# Nanobody swaps against SdhE

The target is FAD assembly factor SdhE from Gammaproteobacteria: MDKNQLRWRCRRGMRELDEAMLAYIDHHFDSATKPERELFVELLSLQDPTLFRLITGKDTDEHFQPLVDKITQTLQQKAAL

The starting nanobody is: QVQLVETGGGLVQAGGSLRLSCAASGNSISNYDLGWYRQAPGKQRELVAAILDDGETLYADSVQGRFTISRDNAKNAVYLQMNSLTPEDTAVYFCNAETASISRRRPLKSYWGQGTQVTVSS

A model of the two together, with the target as the first chain:
Amino acid sequence: MDKNQLRWRCRRGMRELDEAMLAYIDHHFDSATKPERELFVELLSLQDPTLFRLITGKDTDEHFQPLVDKITQTLQQKAAL
Amino acid sequence: QVQLVETGGGLVQAGGSLRLSCAASGNSISNYDLGWYRQAPGKQRELVAAILDDGETLYADSVQGRFTISRDNAKNAVYLQMNSLTPEDTAVYFCNAETASISRRRPLKSYWGQGTQVTVSS
């Protein structure tokens, strides 16, 4: 899986989603296991309103939640700087 | 099952405005996320705006500040007010309704209209 191709797919044209997807790829992808990387690719395939609900905490899904938690924690750390 | 019908498309000059309407039938839209998507020739379909079941809105960066999505659950309708149009807004616009939850017990259901053409001349 080409990291640069995935990074391009992280750009969805909406600031909130772009920031979240790019936070994962830039901070976690290189150290992630193969199953986690595949889960991230699956997350990128969701429609934008569904992804937005997960990233903002309006909805949860046990399949995606460990990945979503990493993303939201990274965003919180970046906002604190 | 939800049926969606878009109206309000047409030809408009750059700088102009259009208001798109989407009438839903077959079920109430109250528990659905609603959205407008667009597809220009040779391009992938993209989200323009969505309004969630709780009223929160989200917009593509390219339309932020120019377009306004709204819903009227009593009329079973969703609207898109498009101001300050440019030729880059030319596309077929589709109305979408999607269940408001990703859940194994209640899988996502997504419904689409047939689309309405918006053409913005320079």

Numbering is sequential along each chain, not an antibody scheme. The site centers on the target's Leu46 to Leu54, flanked by Gly13 to Arg15 and Lys58 to Phe64. The nanobody meets it with an acidic CDR2, with CDR3, and with parts of CDR1 and the framework.

All structures and effects on binding described here are computed, not measured. Every swap is in the nanobody, and each mutant is compared with the working design, the best so far.

## Val100, Arg108 and Glu110

The first mutant has valine in place of Ala100, arginine in place of Leu108 and glutamate in place of Ser110. Ala100's backbone hydrogen-bonds to target Arg53, while the other two graze target Thr50 and Gln47. Predicted affinity is lower. No reliable pose emerges, and no single swap can be blamed.

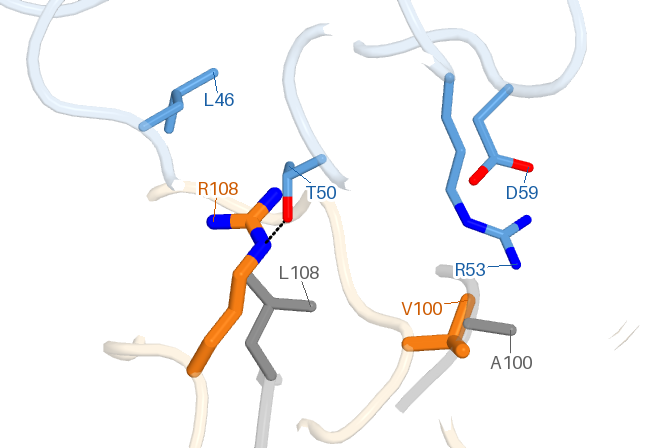
Arg108 and Val100 near target Thr50 and Arg53, with old side chains gray, new ones orange and target residues blue. Here and below, any dashes link polar atoms that lie close in one sampled model; a bond that most other predictions lack is treated as absent in the text.

## Glu33, Val52 and Ser53

Glutamate goes in place of Asp33, valine in place of Leu52 and serine in place of Asp53. Both aspartates pair with target Arg53, and the leucine rests against target Phe52, Arg53 and Lys58. The mutant comes out behind in the prediction. Its placement is uncertain; disturbing so many partners of that arginine may be costly.

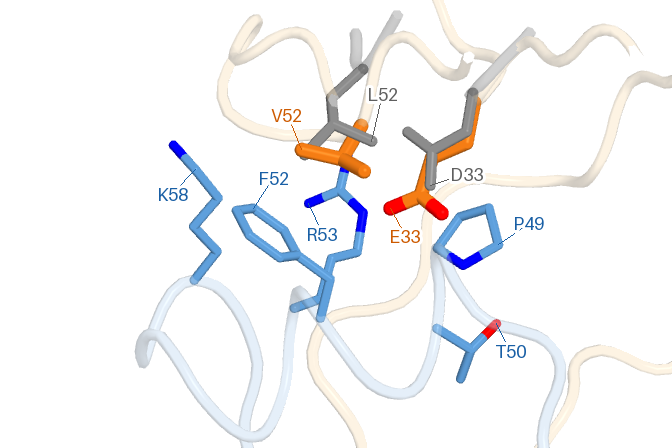
Val52 and Glu33 overlaid on the earlier pose, near target Phe52, Arg53 and Lys58.

## Glu33, Asn52 and Gly104

Glutamate in place of Asp33 returns, with asparagine in place of Leu52 and glycine in place of Arg104, which has no steady contact. This is inferior by the score. With no dependable pose, lost nonpolar contact at position 52 is only one possible cause.

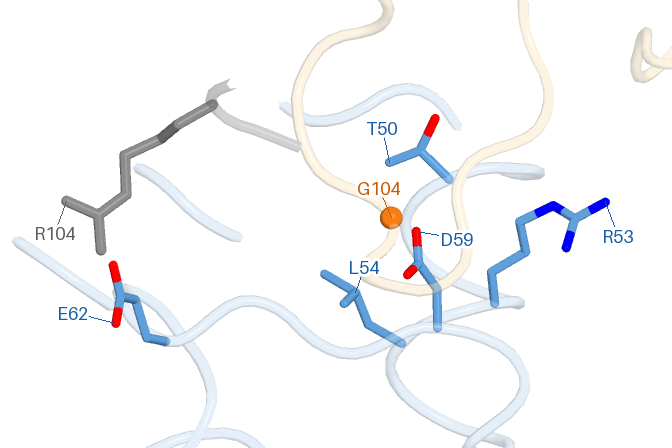
Gly104 overlaid on the earlier pose, with target Leu54, Asp59 and Glu62.

## Arg56

Arginine goes in place of Glu56, which lies against target Phe52 and forms a salt bridge with target Lys58. The swap is predicted to be damaging. The model finds no trustworthy pose, plausibly because a positive charge now faces a lysine.

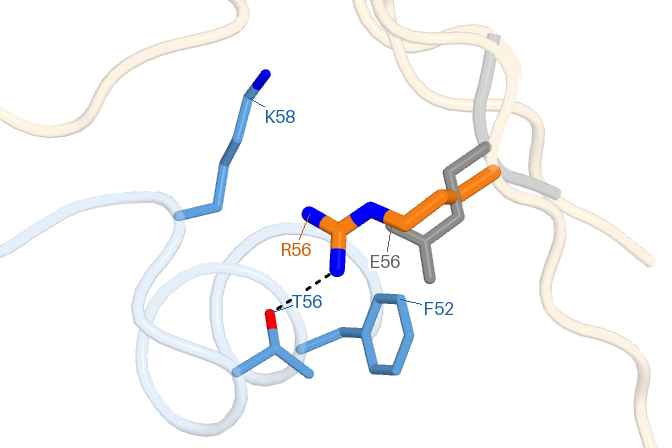
Arg56 with target Phe52 and Lys58.

## Phe56

Phenylalanine in place of Glu56 tests the same contacts. Predicted affinity is higher, and this becomes the working design. The ring lies against target Phe52 and Lys58, where nonpolar contact may outweigh the lost salt bridge. Binder Ala50 gains contact with target Pro49 and binder Asn96 bonds to target Gln47, while binder Leu52 leaves target Phe52.

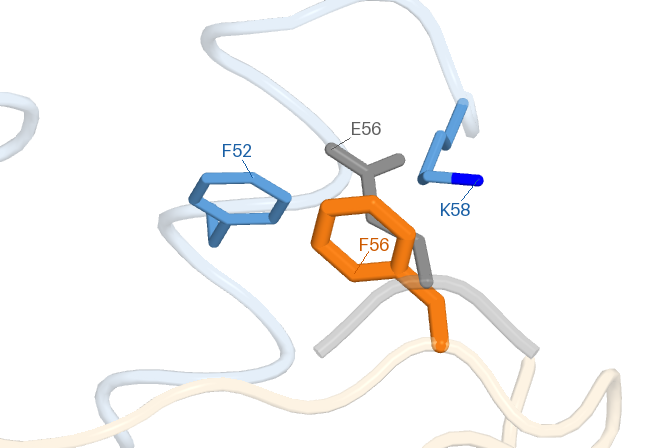
Phe56 with target Phe52 and Lys58.

## Gln100, Trp102 and Met108

This mutant has glutamine in place of Ala100, tryptophan in place of Ile102 and methionine in place of Leu108. Ile102 nestles among target Leu46, Thr50, Asp61 and Phe64, its backbone bonded to target Asp59. The prediction puts the mutant far behind. No pose is reliable; tryptophan may be too bulky, though it is not tested alone.

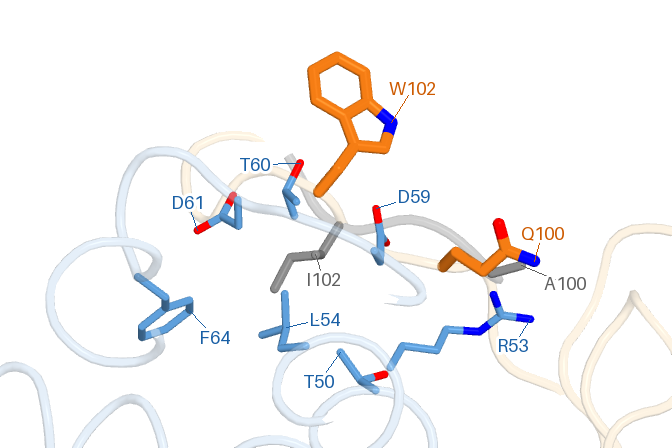
Trp102 and Gln100 with target Arg53, Leu54 and Phe64.

## Tyr33

Tyrosine goes in place of Asp33, which touches target Pro49 and pairs with target Arg53. Predicted affinity is much lower. The pose is unresolved, perhaps because this design, already lacking Glu56, cannot spare another acid.

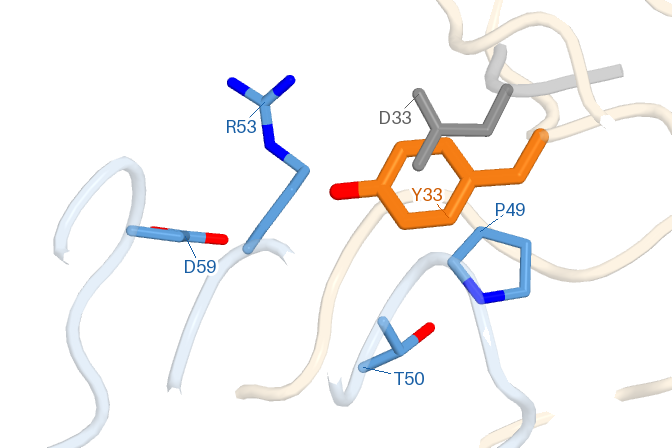
Tyr33 with target Pro49, Thr50 and Arg53.

## Val104

Valine goes in place of Arg104, now just brushing target His63. The mutant is inferior by the score. Valine only skims target Asp61 and His63, so the contacts do not explain the loss.

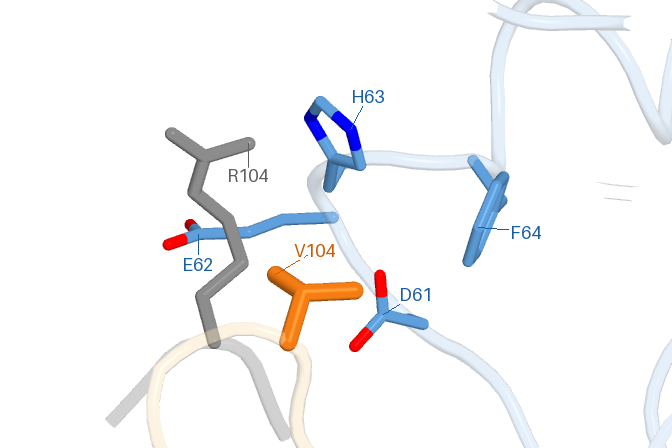
Val104 with target Asp61, Glu62 and His63.

## Lys98

Lysine goes in place of Glu98, which hydrogen-bonds to target Gln47 and Thr50. The swap is predicted to be severely damaging. No credible pose remains, probably because lysine cannot accept hydrogen bonds as a carboxylate does.

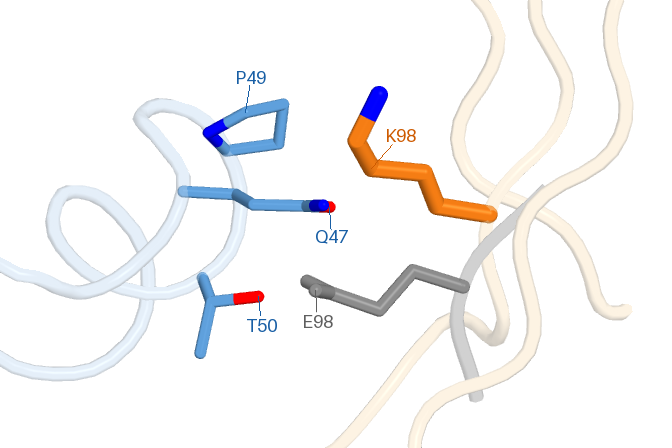
Lys98 with target Gln47 and Thr50.

## Ile52, Gly100 and Arg102

Here isoleucine is in place of Leu52, glycine in place of Ala100 and arginine in place of Ile102. The old residues touch target Arg53, Lys58 and the patch around Phe64. Predicted affinity falls sharply. The pose is uncertain; a charge in that largely nonpolar patch is one suspect.

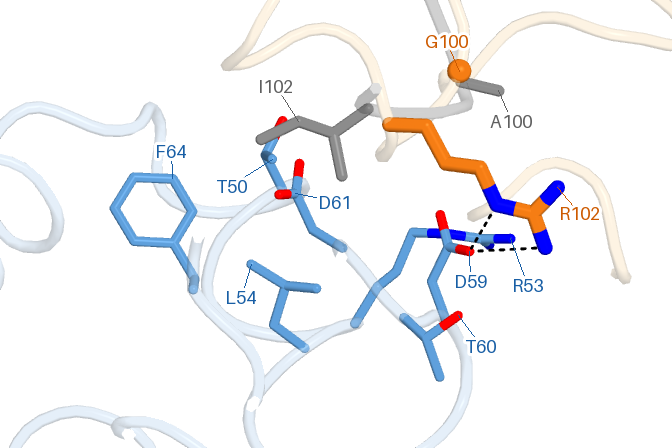
Arg102 and Gly100 with target Arg53, Leu54 and Phe64.

## Asn110

Asparagine goes in place of Ser110, which now hydrogen-bonds to target Gln47. The mutant comes out ahead in the prediction and is carried forward. Asparagine keeps the bond and binder Tyr37 regains its own to the same glutamine, suggesting a better-fitting polar network.

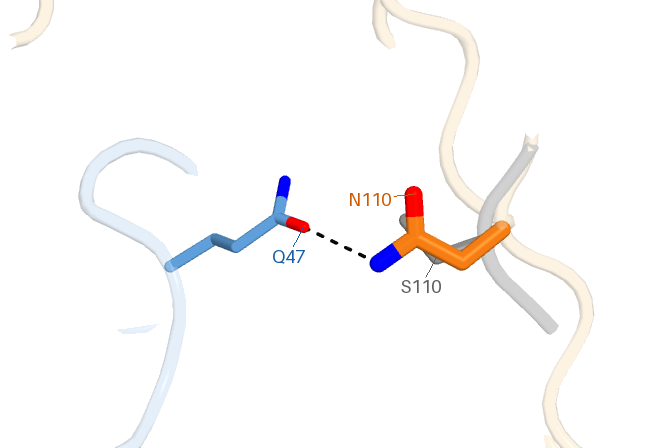
Asn110 with target Gln47.

## Tyr33, Glu56 and Ala106

The swaps are tyrosine in place of Asp33, glutamate in place of Phe56 and alanine in place of Arg106. Asp33 pairs with target Arg53, Phe56 rests on target Phe52 and Lys58, and Arg106 pairs with target Asp61. The combination is predicted to be advantageous and becomes the working design.

Tyr33 covers target Pro49 and Thr50, Glu56 bridges target Arg53 and Lys58, and Ala106 has no steady contact. Binder Asp54 switches from that lysine to the arginine, which loses its bond to binder Ala100. These acids may take over Asp33's role, explaining why tyrosine now fits, but no swap is isolated.

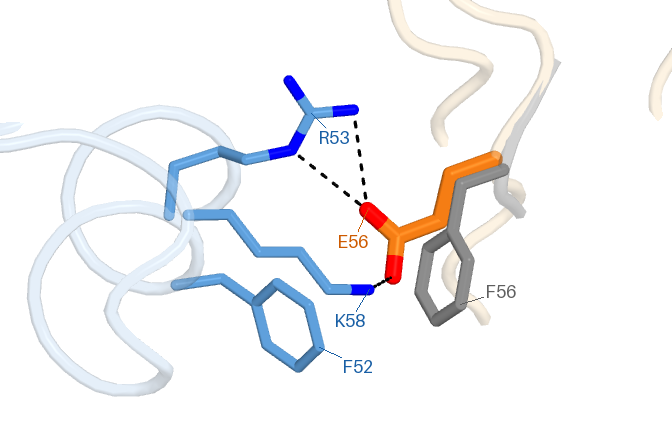
Glu56 with target Phe52, Arg53 and Lys58.

## Lys33

Lysine goes in place of Tyr33, the cover for target Pro49 and Thr50. Predicted affinity is lower. Lysine keeps both contacts, but binder Glu56 loses target Arg53 and binder Ser101 loses target Asp59. The added positive charge may unsettle the arginine.

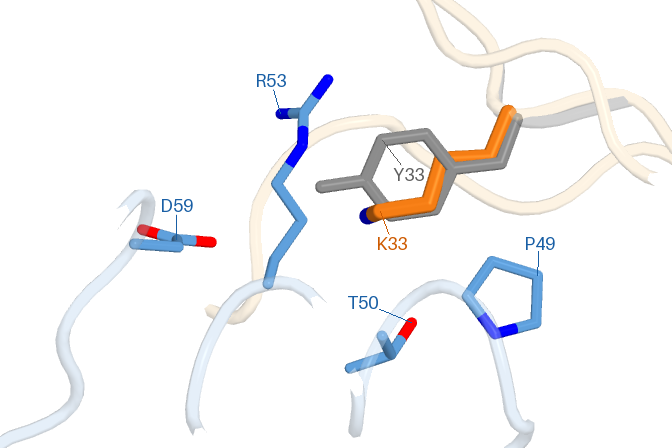
Lys33 with target Pro49, Thr50 and Arg53.

## Asp56, Leu102 and Asn103

Aspartate goes in place of Glu56, leucine in place of Ile102 and asparagine in place of Ser103. The first two hold the target's basic pair and nonpolar patch, while the serine skims target Asp59 to Asp61. The mutant is far inferior by the score. Asp56 reaches only target Lys58, Leu102 loses target Leu46, Phe64 and the backbone bond to Asp59, and Asn103 makes no steady contact. Length and branching both seem to matter, though their shares are unknown.

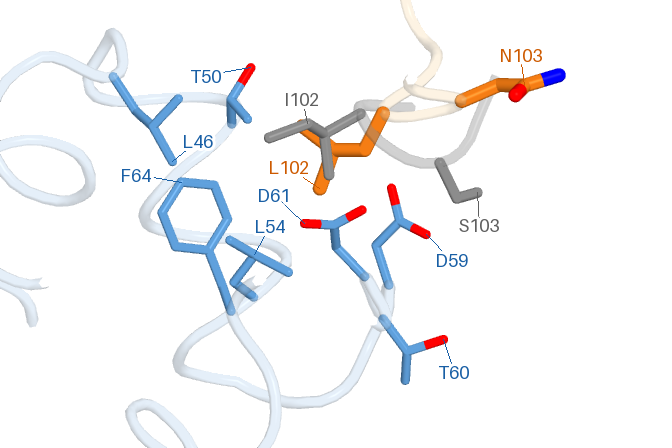
Leu102 and Asn103 with target Leu46, Asp59 and Phe64.

## Asn33

Asparagine goes in place of Tyr33, against target Pro49 and Thr50. It comes out far behind in the prediction. No pose is dependable; a short amide probably supplies neither tyrosine's surface nor aspartate's charge.

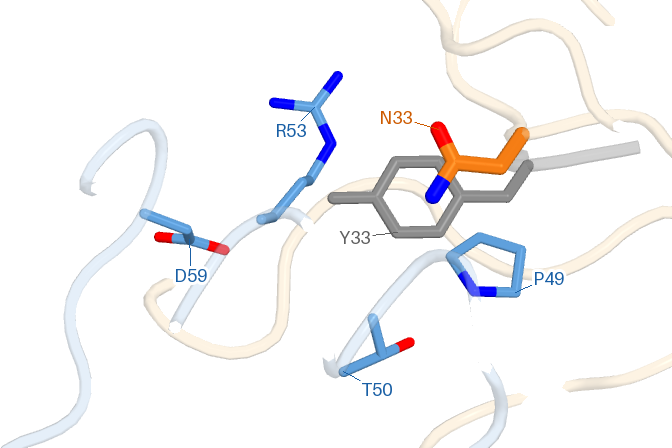
Asn33 with target Pro49, Thr50 and Arg53.

## Gln56

Glutamine goes in place of Glu56, the partner of target Arg53 and Lys58. Predicted affinity drops. Glutamine merely grazes them, binder Asp53 loses its salt bridge, and CDR3 loses its bonds to target Asp59. Since the shape is similar, charge probably matters in this background.

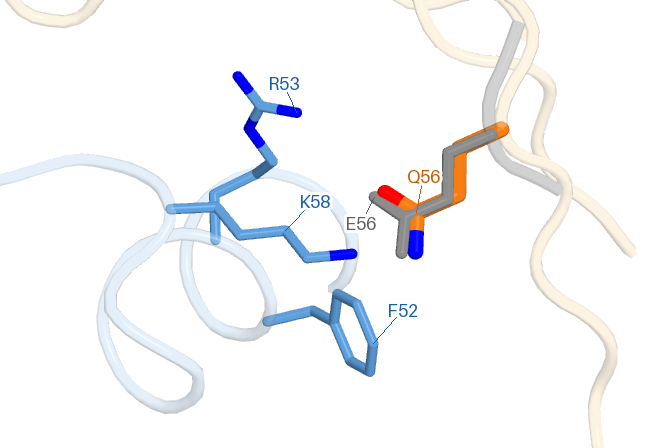
Gln56 with target Phe52, Arg53 and Lys58.

## Leu59, Ser96 and Gly102

Leucine goes in place of Tyr59, serine in place of Asn96 and glycine in place of Ile102. The old residues respectively brush target Met14, bond to target Gln47 and fill the nonpolar patch. The set is predicted to be highly damaging. There is no reliable pose; emptying the patch is a likely but unproven cause.

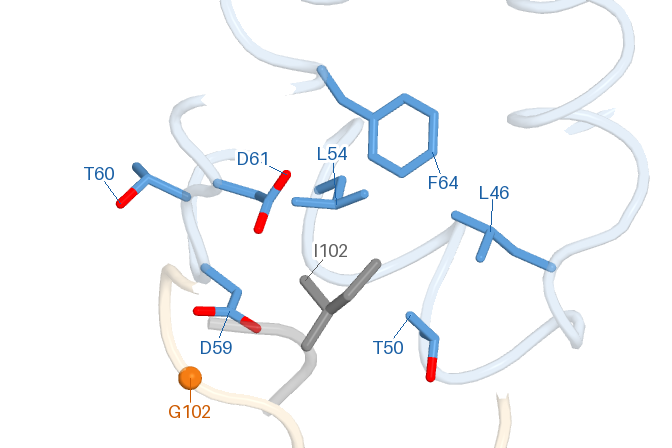
Gly102 overlaid on the earlier pose, with target Leu46, Leu54 and Phe64.

## What the target wants

The best design combines Tyr33, Ala106 and Asn110, with the original Glu56 restored: QVQLVETGGGLVQAGGSLRLSCAASGNSISNYYLGWYRQAPGKQRELVAAILDDGETLYADSVQGRFTISRDNAKNAVYLQMNSLTPEDTAVYFCNAETASISRRAPLKNYWGQGTQVTVSS

It scores far above the start, and its interface is predicted with confidence.

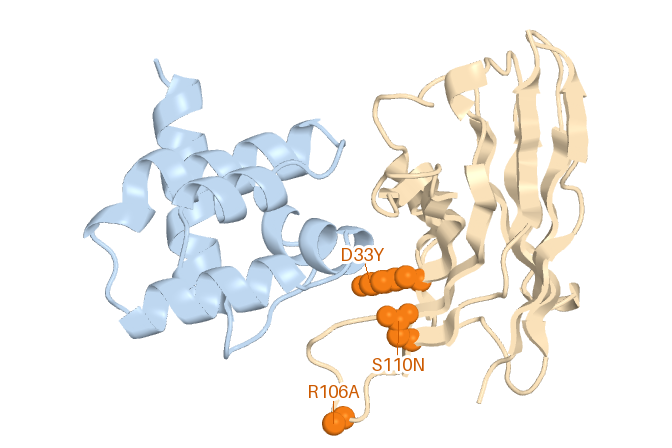
The final complex, with the target pale blue, the binder pale orange and changed side chains as orange spheres.

The predictions favor acids at binder positions 53, 54 and 56 around target Arg53, with Glu56 also reaching target Lys58. With these present, they favor tyrosine at binder position 33 over target Pro49 and Thr50. Phenylalanine is favored at binder position 56 in a design that retains Asp33.

Target Gln47 suits hydrogen-bonding partners, here binder Asn96, Glu98 and Asn110. The patch of target Leu46, Leu54 and Phe64 appears to suit binder Ile102: every mutant replacing it scores far lower, although all carry other swaps. Binder Leu47, Leu52 and Leu58 add nonpolar contact, and binder Asp61 bonds to the backbone of target Gly13 and Arg15.

The predictions disfavor positive charge at binder positions 33, 56 and 98, neutral amides at 33 and 56, and valine at 104. Above all, they favor judging positions 33 and 56 together.